Q: An isoleucine sits in a loop of the target, DNA sulfur modification protein DndE from Salinibacter ruber. How does the starting nanobody meet it?

Target: MNFRRMRFTEDISKKLGLLKGRTGITPNILCRIGFCMSVETPSIPDPNEFAERGDREIDRPVLLGTYDPLFVAMIKERCKRDELNATGDELYEHFRAHVHRGVALLYKRVKDLPDMKHLMPDPERVPETADE

Starting binder: QVQLQESGGGSVQAGGSLKLSCAASGRTFSIKTMGWFRQAPGQDREFVATIWNSGSTHYADSVKGRFTISRDNAKNTGYLQMNSLKPEDTAVYYCAASTIYTLRRIEFYDYWGQGTQVTVSS

In silico complex, binder last:
């Protein structure tokens, strides 16, 4: 799998920032979590939906860390199951598509959490806490 | 629920052309993939071509350069233009659809037409 750094679409870059703000999880870890969700999803992510190259970049050692061989194995297995004959640069484009689709999937789940947090009582409305 | 209806099959001489149509009805907005498969007598059903609602296309090696898949989303209709037909293209052609993006794996196609016969004479 051939790449030194991943450049993100502006849409996915924005979602990574919002996810970090909501979860406290850094973008590189969010990408890893999202990738795992994406490879378990039966639909194939289309690399052409993510063709844009925006300003956010993450270097490969930061993105994958010590799990680099594991992520390479996962994308190879997924591409084999999809009957995609992808190596080198083409394998990277599928990996990048899974990262992008994965962040979108993760964002959709976390987007719904703010609605749930507003179901909790406001501390001002709870009788035993009134000083702030 | 999606229903698919093929049309355009028939008999043609080797080197000739046919255009198959697949009309979709029902919950057609859920269709992400339309595909064509074919089955010759005594053979398993085999992948021919697929098109995603994004416009991406994929073909079996045996038909590349001769067949063109397309779709008209406004009419909810897919097409398979078959040129330079050979006797080995003789089969029942099936239209198929999926609610996910998929390629050659028959098990990911949820909806199927009844098939249309294509016969290519030498």
């Amino acid at each position: 799998m051939n790449f030194r750094r991943m450049r993100f679409t502006e849409d996915i870059s924005k979602k990574l920032g919002l996810l970090k703000g909501r979860t406290g999880i850094t973008p590189n870890i969010l990408c890893r979590i999202g990738f795992c969700m994406s490879v378990e999803t039966p639909s194939i992510p289309d690399p052409n939906e993510f063709a844009e190259r925006g300003d956010r970049e993450i270097d490969r050692p930061v993105l994958l860390g010590t799990y680099d061989p594991l992520f390479v194995a996962m994308i190879k297995e997924r591409c084999k199951r999809d009957e995609l004959n992808a190596t080198g640069d083409e394998l990277y484009e599928h990996f990048r598509a899974h990262v992008h689709r994965g962040v979108a999937l993760l964002y959709k789940r976390v987007k719904d959490l703010p609605d749930m947090k507003h179901l909790m009582p406001d501390p001002e409305r709870v009788p035993e806490t009134a000083d702030e | 629920q999606v229903q698919l209806q093929e049309s355009g099959g028939g008999s043609v001489q080797a080197g000739g052309s046919l255009k198959l149509s697949c009309a979709a009805s029902g919950r057609t907005f859920s269709i992400k993939t339309m595909g064509w498969f074919r089955q010759a007598p005594g053979q398993d059903r085999e992948f021919v071509a697929t098109i995603w609602n994004s416009g991406s296309t994929h073909y079996a090696d045996s038909v590349k350069g001769r067949f063109t898949i397309s779709r008209d989303n406004a009419k909810n209709t897919g097409y398979l233009q078959m040129n330079s037909l050979k006797p080995e293209d003789t089969a029942v052609y099936y239209c198929a659809a999926s609610t996910i993006y998929t390629l050659r794996r028959i098990e990911f196609y949820d909806y199927w037409g009844q098939g249309t016969q294509v016969t290519v004479s030498s």

A: That is target Ile44, numbering each chain sequentially rather than by an antibody scheme. The binder surrounds it with Trp52 from CDR2 and Tyr101 and Leu103 from CDR3. However believable, these structures and binding effects are all computed, not measured.

Q: What happens in the first step, S54D+I100L?

A: Binder Ser54 hydrogen-bonds to target Asp46, and Ile100 rests against target Pro42 and Ser43. The pair ranks far below the parent, meaning the best design so far. No reliable pose emerges. The new aspartate may repel Asp46, but neither swap is tested alone.

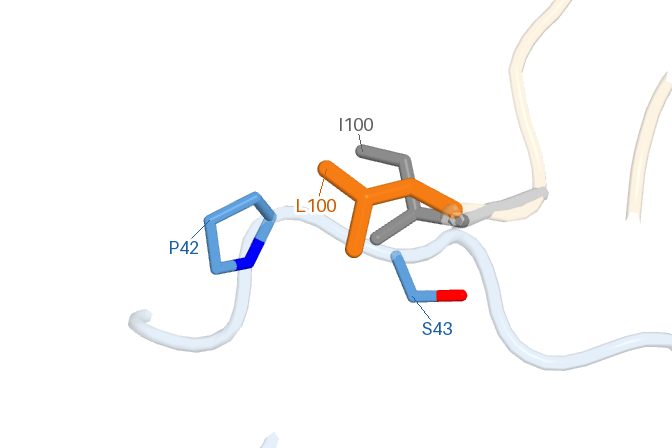
I100L, overlaid on the parent's pose, with the old side chain gray, the new one orange, and target Pro42 and Ser43 blue. These views use one predicted model apiece and draw its polar contacts as dashes; a bond that most other predictions lack is treated as absent in the text.

Q: What about L103I?

A: Binder Leu103 lies against target Ile44 and Leu84. The swap is predicted to be neutral, so the parent stays. Isoleucine keeps the same partners, suggesting that either hydrophobic shape fits.

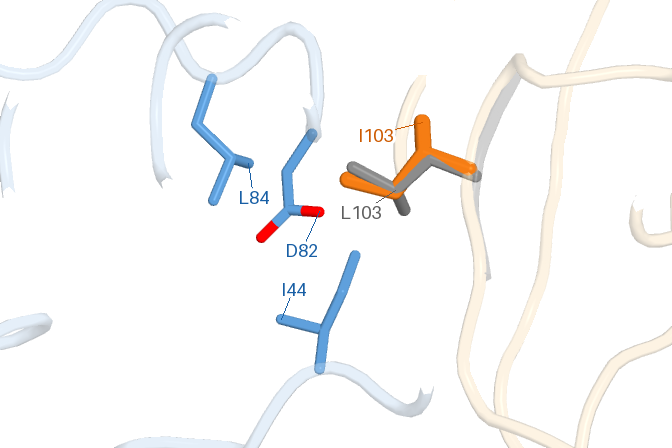
L103I beside target Ile44, Asp82 and Leu84.

Q: And W52F?

A: Binder Trp52 covers target Ile44 and Asp46. Computed binding goes down, and the binder's placement becomes uncertain. The smaller ring probably covers less of this loop.

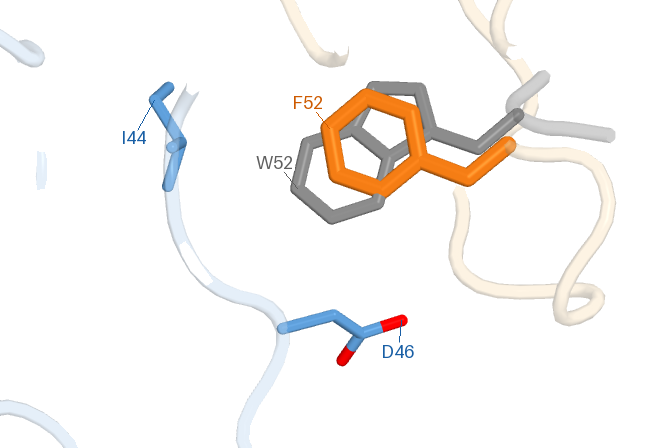
W52F with target Ile44 and Asp46.

Q: How does I100F+R105T fare?

A: Binder Ile100 contacts target Pro42 and Ser43, while Arg105 sits near the like charge of target Arg81. The calculation strongly disfavors the pair and gives no dependable pose. Any relief from charge repulsion is apparently outweighed, though either swap could be responsible.

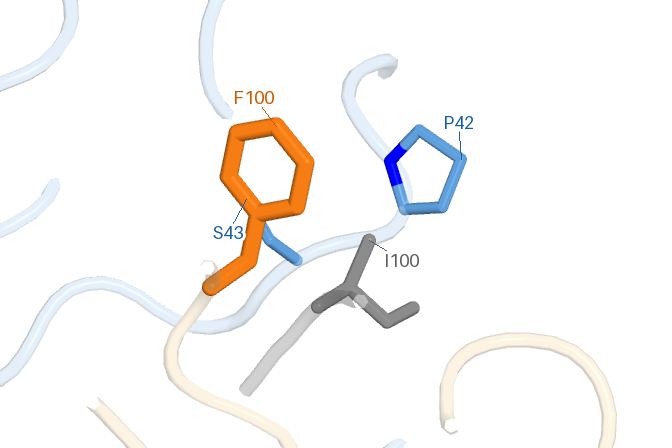
I100F next to target Pro42 and Ser43.

Q: What does Y101G+T102P do?

A: Binder Tyr101 leans on target Ile44, and its backbone hydrogen-bonds to target Ser43 and the Ile44 backbone. Binder Thr102 only grazes Ile44. Computed binding goes down sharply, leaving no trustworthy pose. A flexible glycine beside a constrained proline may distort the stretch that pairs with the target.

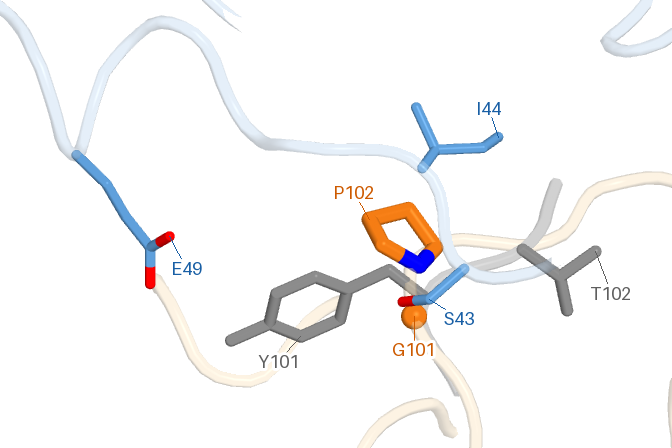
Y101G+T102P, overlaid on the parent's pose, with target Ser43, Ile44 and Glu49.

Q: And F108W?

A: Binder Phe108 sits against target Pro42. The variant ranks about level with the parent and is not kept. Tryptophan preserves that contact, so there seems to be room for a larger ring. Binder Ser56 also gains a hydrogen bond to target Asn48, without evident benefit.

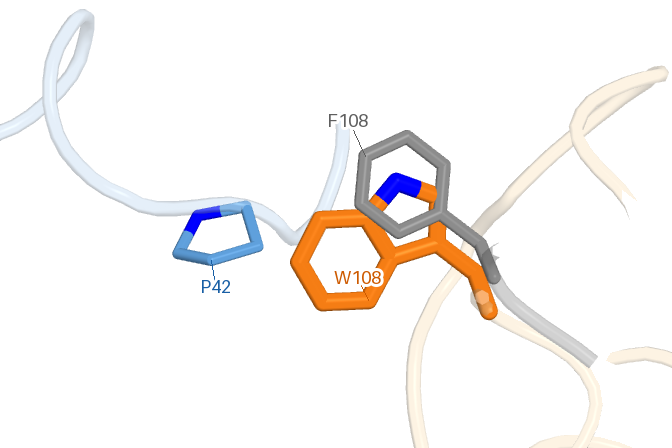
F108W beside target Pro42.

Q: What comes of W52H?

A: This replaces the binder tryptophan lying over target Ile44 and Asp46. It is predicted to be strongly deleterious, with no convincing pose. Histidine is smaller and more polar than phenylalanine, so both results suggest a need for broad nonpolar coverage.

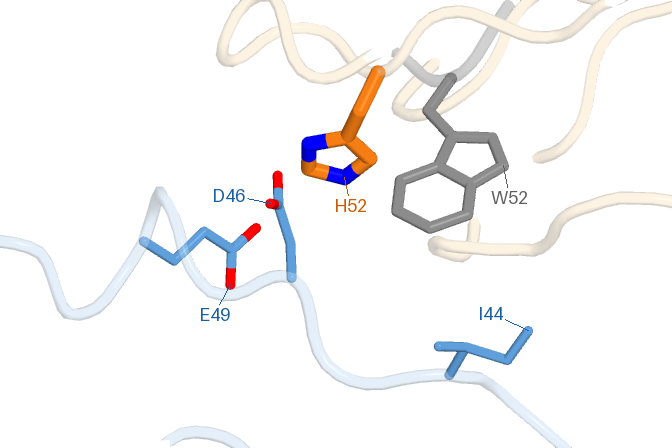
W52H with target Ile44, Asp46 and Glu49.

Q: How about L103S?

A: Binder Leu103 spans target Ile44 and Leu84. Serine ranks far lower, and its contacts cannot be assigned reliably. Unlike isoleucine, it is probably too small and polar for this hydrophobic patch.

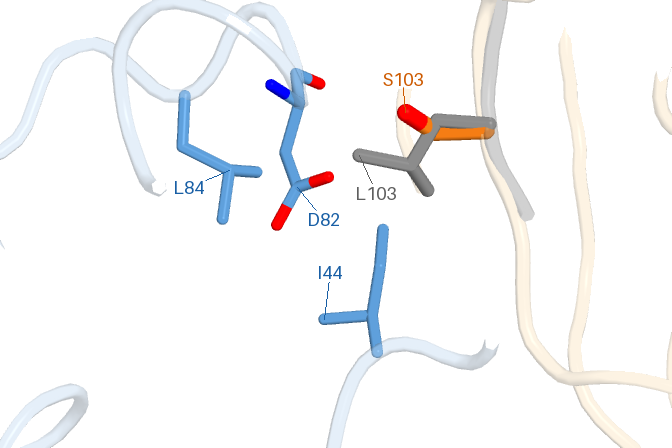
L103S near target Ile44, Asp82 and Leu84.

Q: And L103I+R105Y?

A: The binder's leucine touches target Ile44 and Leu84, and its arginine neighbors target Arg81. The combination is heavily disfavored by the calculation. Since L103I alone is neutral, suspicion falls on R105Y, but there is no settled pose to explain why.

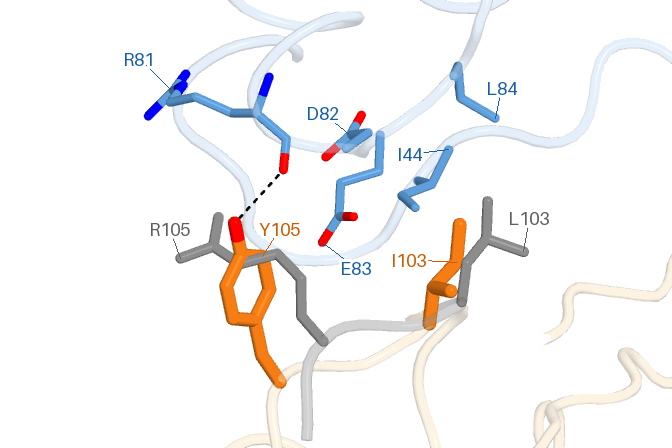
L103I+R105Y with target Ile44, Arg81, Asp82, Glu83 and Leu84.

Q: What happens with S56R?

A: Binder Ser56, in CDR2, only brushes target Asp46 and Asn48. Computed binding goes up, and this variant becomes the parent. Arginine makes glancing contact with target Pro47, Leu84 and His94, which hardly explains the gain. Its positive charge may suit this largely acidic site.

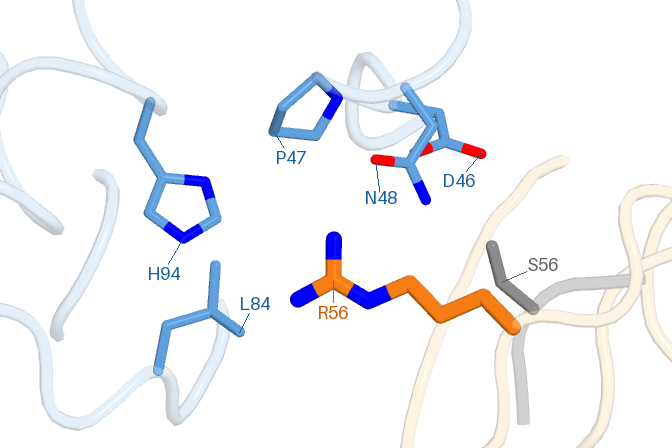
S56R among target Asp46, Pro47, Asn48, Leu84 and His94.

Q: What does I100W do on that parent?

A: Binder Ile100 still rests on target Pro42 and Ser43. The swap is predicted to be highly deleterious. Tryptophan touches the same residues, and binder Tyr101 gains contact with target Glu49, so the contacts leave the loss unexplained. The bulky ring may fit awkwardly.

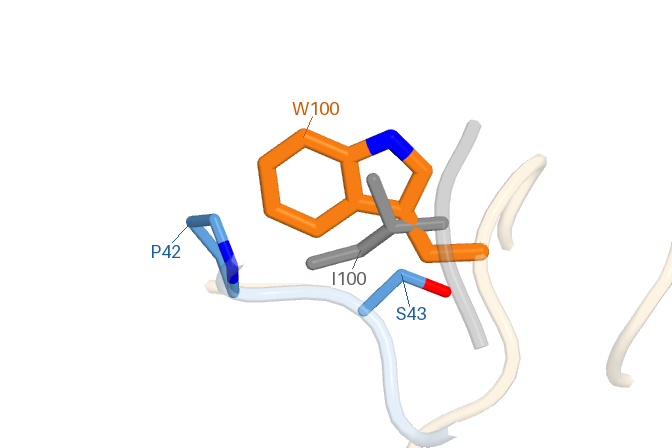
I100W beside target Pro42 and Ser43.

Q: How does L103S+R105T compare?

A: Binder Leu103 meets target Ile44 and Leu84, and in this parent Arg105 hydrogen-bonds to the backbone of target Arg81. The pair ranks much lower. Ser103 trades hydrophobic contact for a hydrogen bond to the backbone of target Asp82, while Thr105 finds no lasting partner. Binder Arg56 settles against target Pro47, and binder His58 against Leu84, apparently without compensating. Its earlier result suggests that L103S could suffice for the drop.

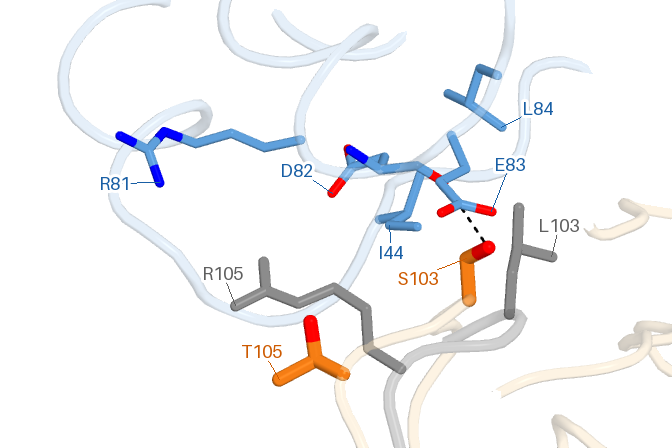
L103S+R105T with target Ile44, Arg81, Asp82, Glu83 and Leu84.

Q: And R56M+R105E?

A: Binder Arg56 skims target Pro47, Leu84 and His94, while Arg105 bonds to the target backbone at Arg81. Computed binding goes down steeply, and no clear pose remains. Removing positive charges and adding a negative one near target Asp82 and Glu83 may be costly, though the swaps cannot be separated.

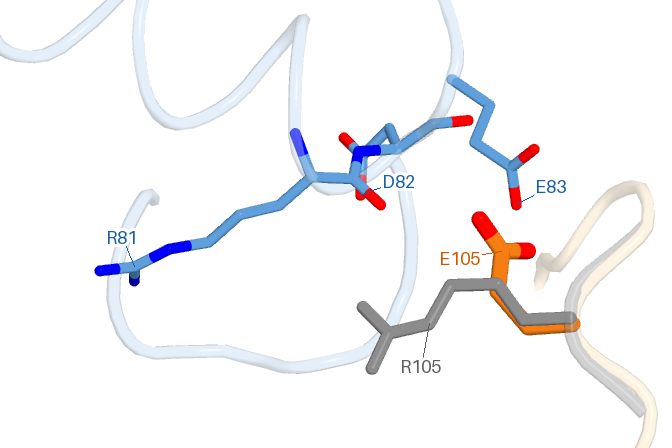
R105E, overlaid on the parent's pose, with target Arg81, Asp82 and Glu83.

Q: What about I100T+R104K?

A: Binder Ile100 contacts target Pro42 and Ser43, and Arg104 lies along target Glu83. This step is strongly disfavored by the calculation, with the pose unresolved. Lysine preserves the charge, so lost nonpolar surface at position 100 is a plausible cause, but an unproven one.

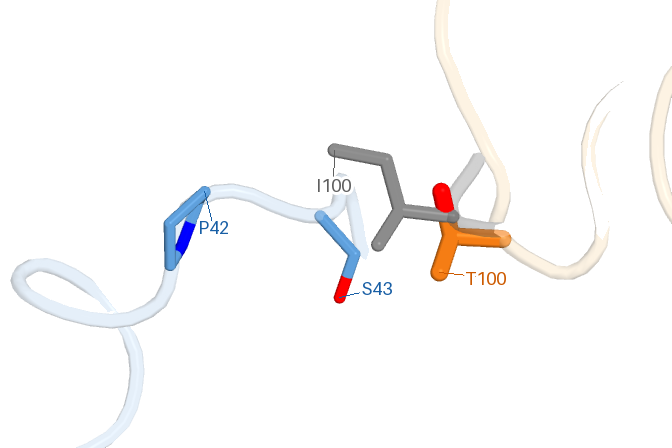
I100T next to target Pro42 and Ser43.

Q: Where does R56K+R105N land?

A: Binder Arg56 lightly touches target Pro47, Leu84 and His94, and Arg105 holds the backbone of target Arg81. The variant ranks far below the parent. Neither replacement keeps a consistent target contact. Arginine's reach and hydrogen bonding may matter at either position or both.

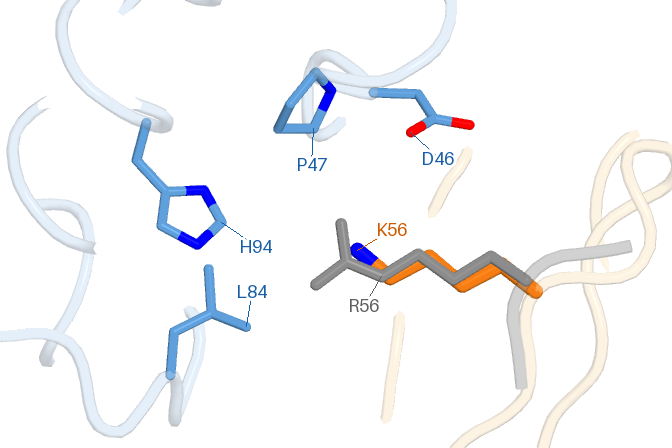
R56K with target Asp46, Pro47, Leu84 and His94.

Q: And Y101Q+R104G?

A: Besides its backbone bonds to target Ser43 and Ile44, binder Tyr101 leans on Ile44 and, in this parent, hydrogen-bonds to target Glu49. Binder Arg104 rests on target Glu83. The pair is predicted to be beneficial and is carried forward.

Gln101 gives up tyrosine's side-chain contacts but keeps the backbone bonds and adds a hydrogen bond to the Ile44 backbone. Gly104 scarcely reaches Glu83, which binder Arg105 now lies against. Closer pairing with the target loop or a more flexible CDR3 could explain the gain, and neither swap can take sole credit.

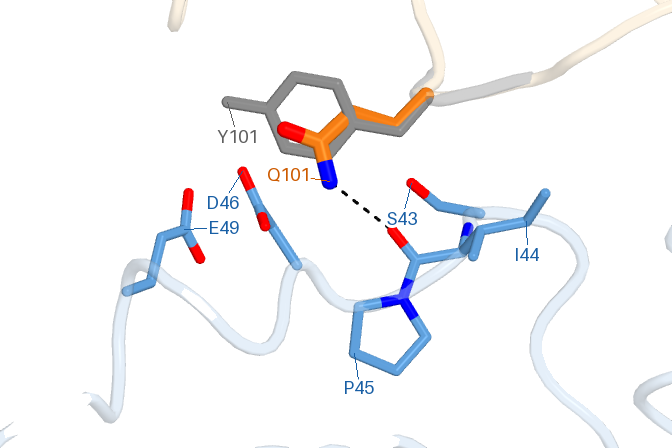
Y101Q with target Ser43, Ile44, Pro45, Asp46 and Glu49.

Q: Which design comes out best overall?

A: The one carrying S56R+Y101Q+R104G: QVQLQESGGGSVQAGGSLKLSCAASGRTFSIKTMGWFRQAPGQDREFVATIWNSGRTHYADSVKGRFTISRDNAKNTGYLQMNSLKPEDTAVYYCAASTIQTLGRIEFYDYWGQGTQVTVSS

It ranks far higher than the start, with a confidently predicted interface in which binder Arg56 now forms a salt bridge with target Asp46.

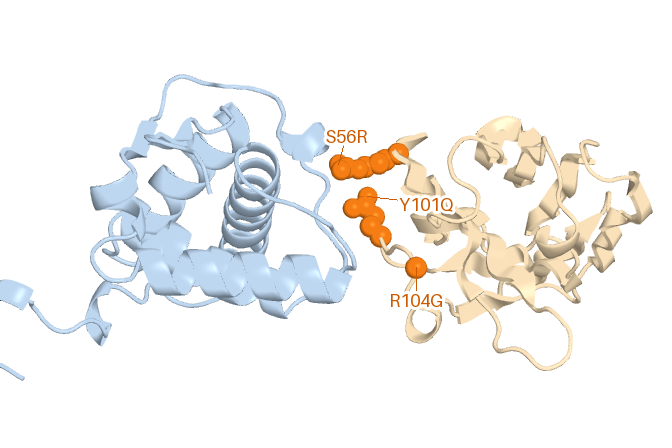
The final complex, with the target pale blue, the binder pale orange, and side chains that differ from the start as orange spheres.

Q: So what does this target want from a binder?

A: The predictions favor hydrophobic cover around target Ile44: tryptophan at binder position 52, and leucine or isoleucine at 103, reaching to target Leu84. Against target Pro42, they favor isoleucine at 100 and accept phenylalanine or tryptophan at 108.

The favored polar contacts are binder Ser54 and Arg56 with target Asp46, binder Gln101 pairing with target Ser43 and Ile44, and binder Arg105 with the backbone of target Arg81. Binder position 104 can do without a side chain, at least alongside Gln101.

The predictions argue against smaller rings at 52, tryptophan at 100 and serine at 103. On the less direct evidence of paired swaps, they also discourage other replacements of Ile100, losing Arg105, placing acids near the target's acids, and putting glycine and proline at 101 and 102.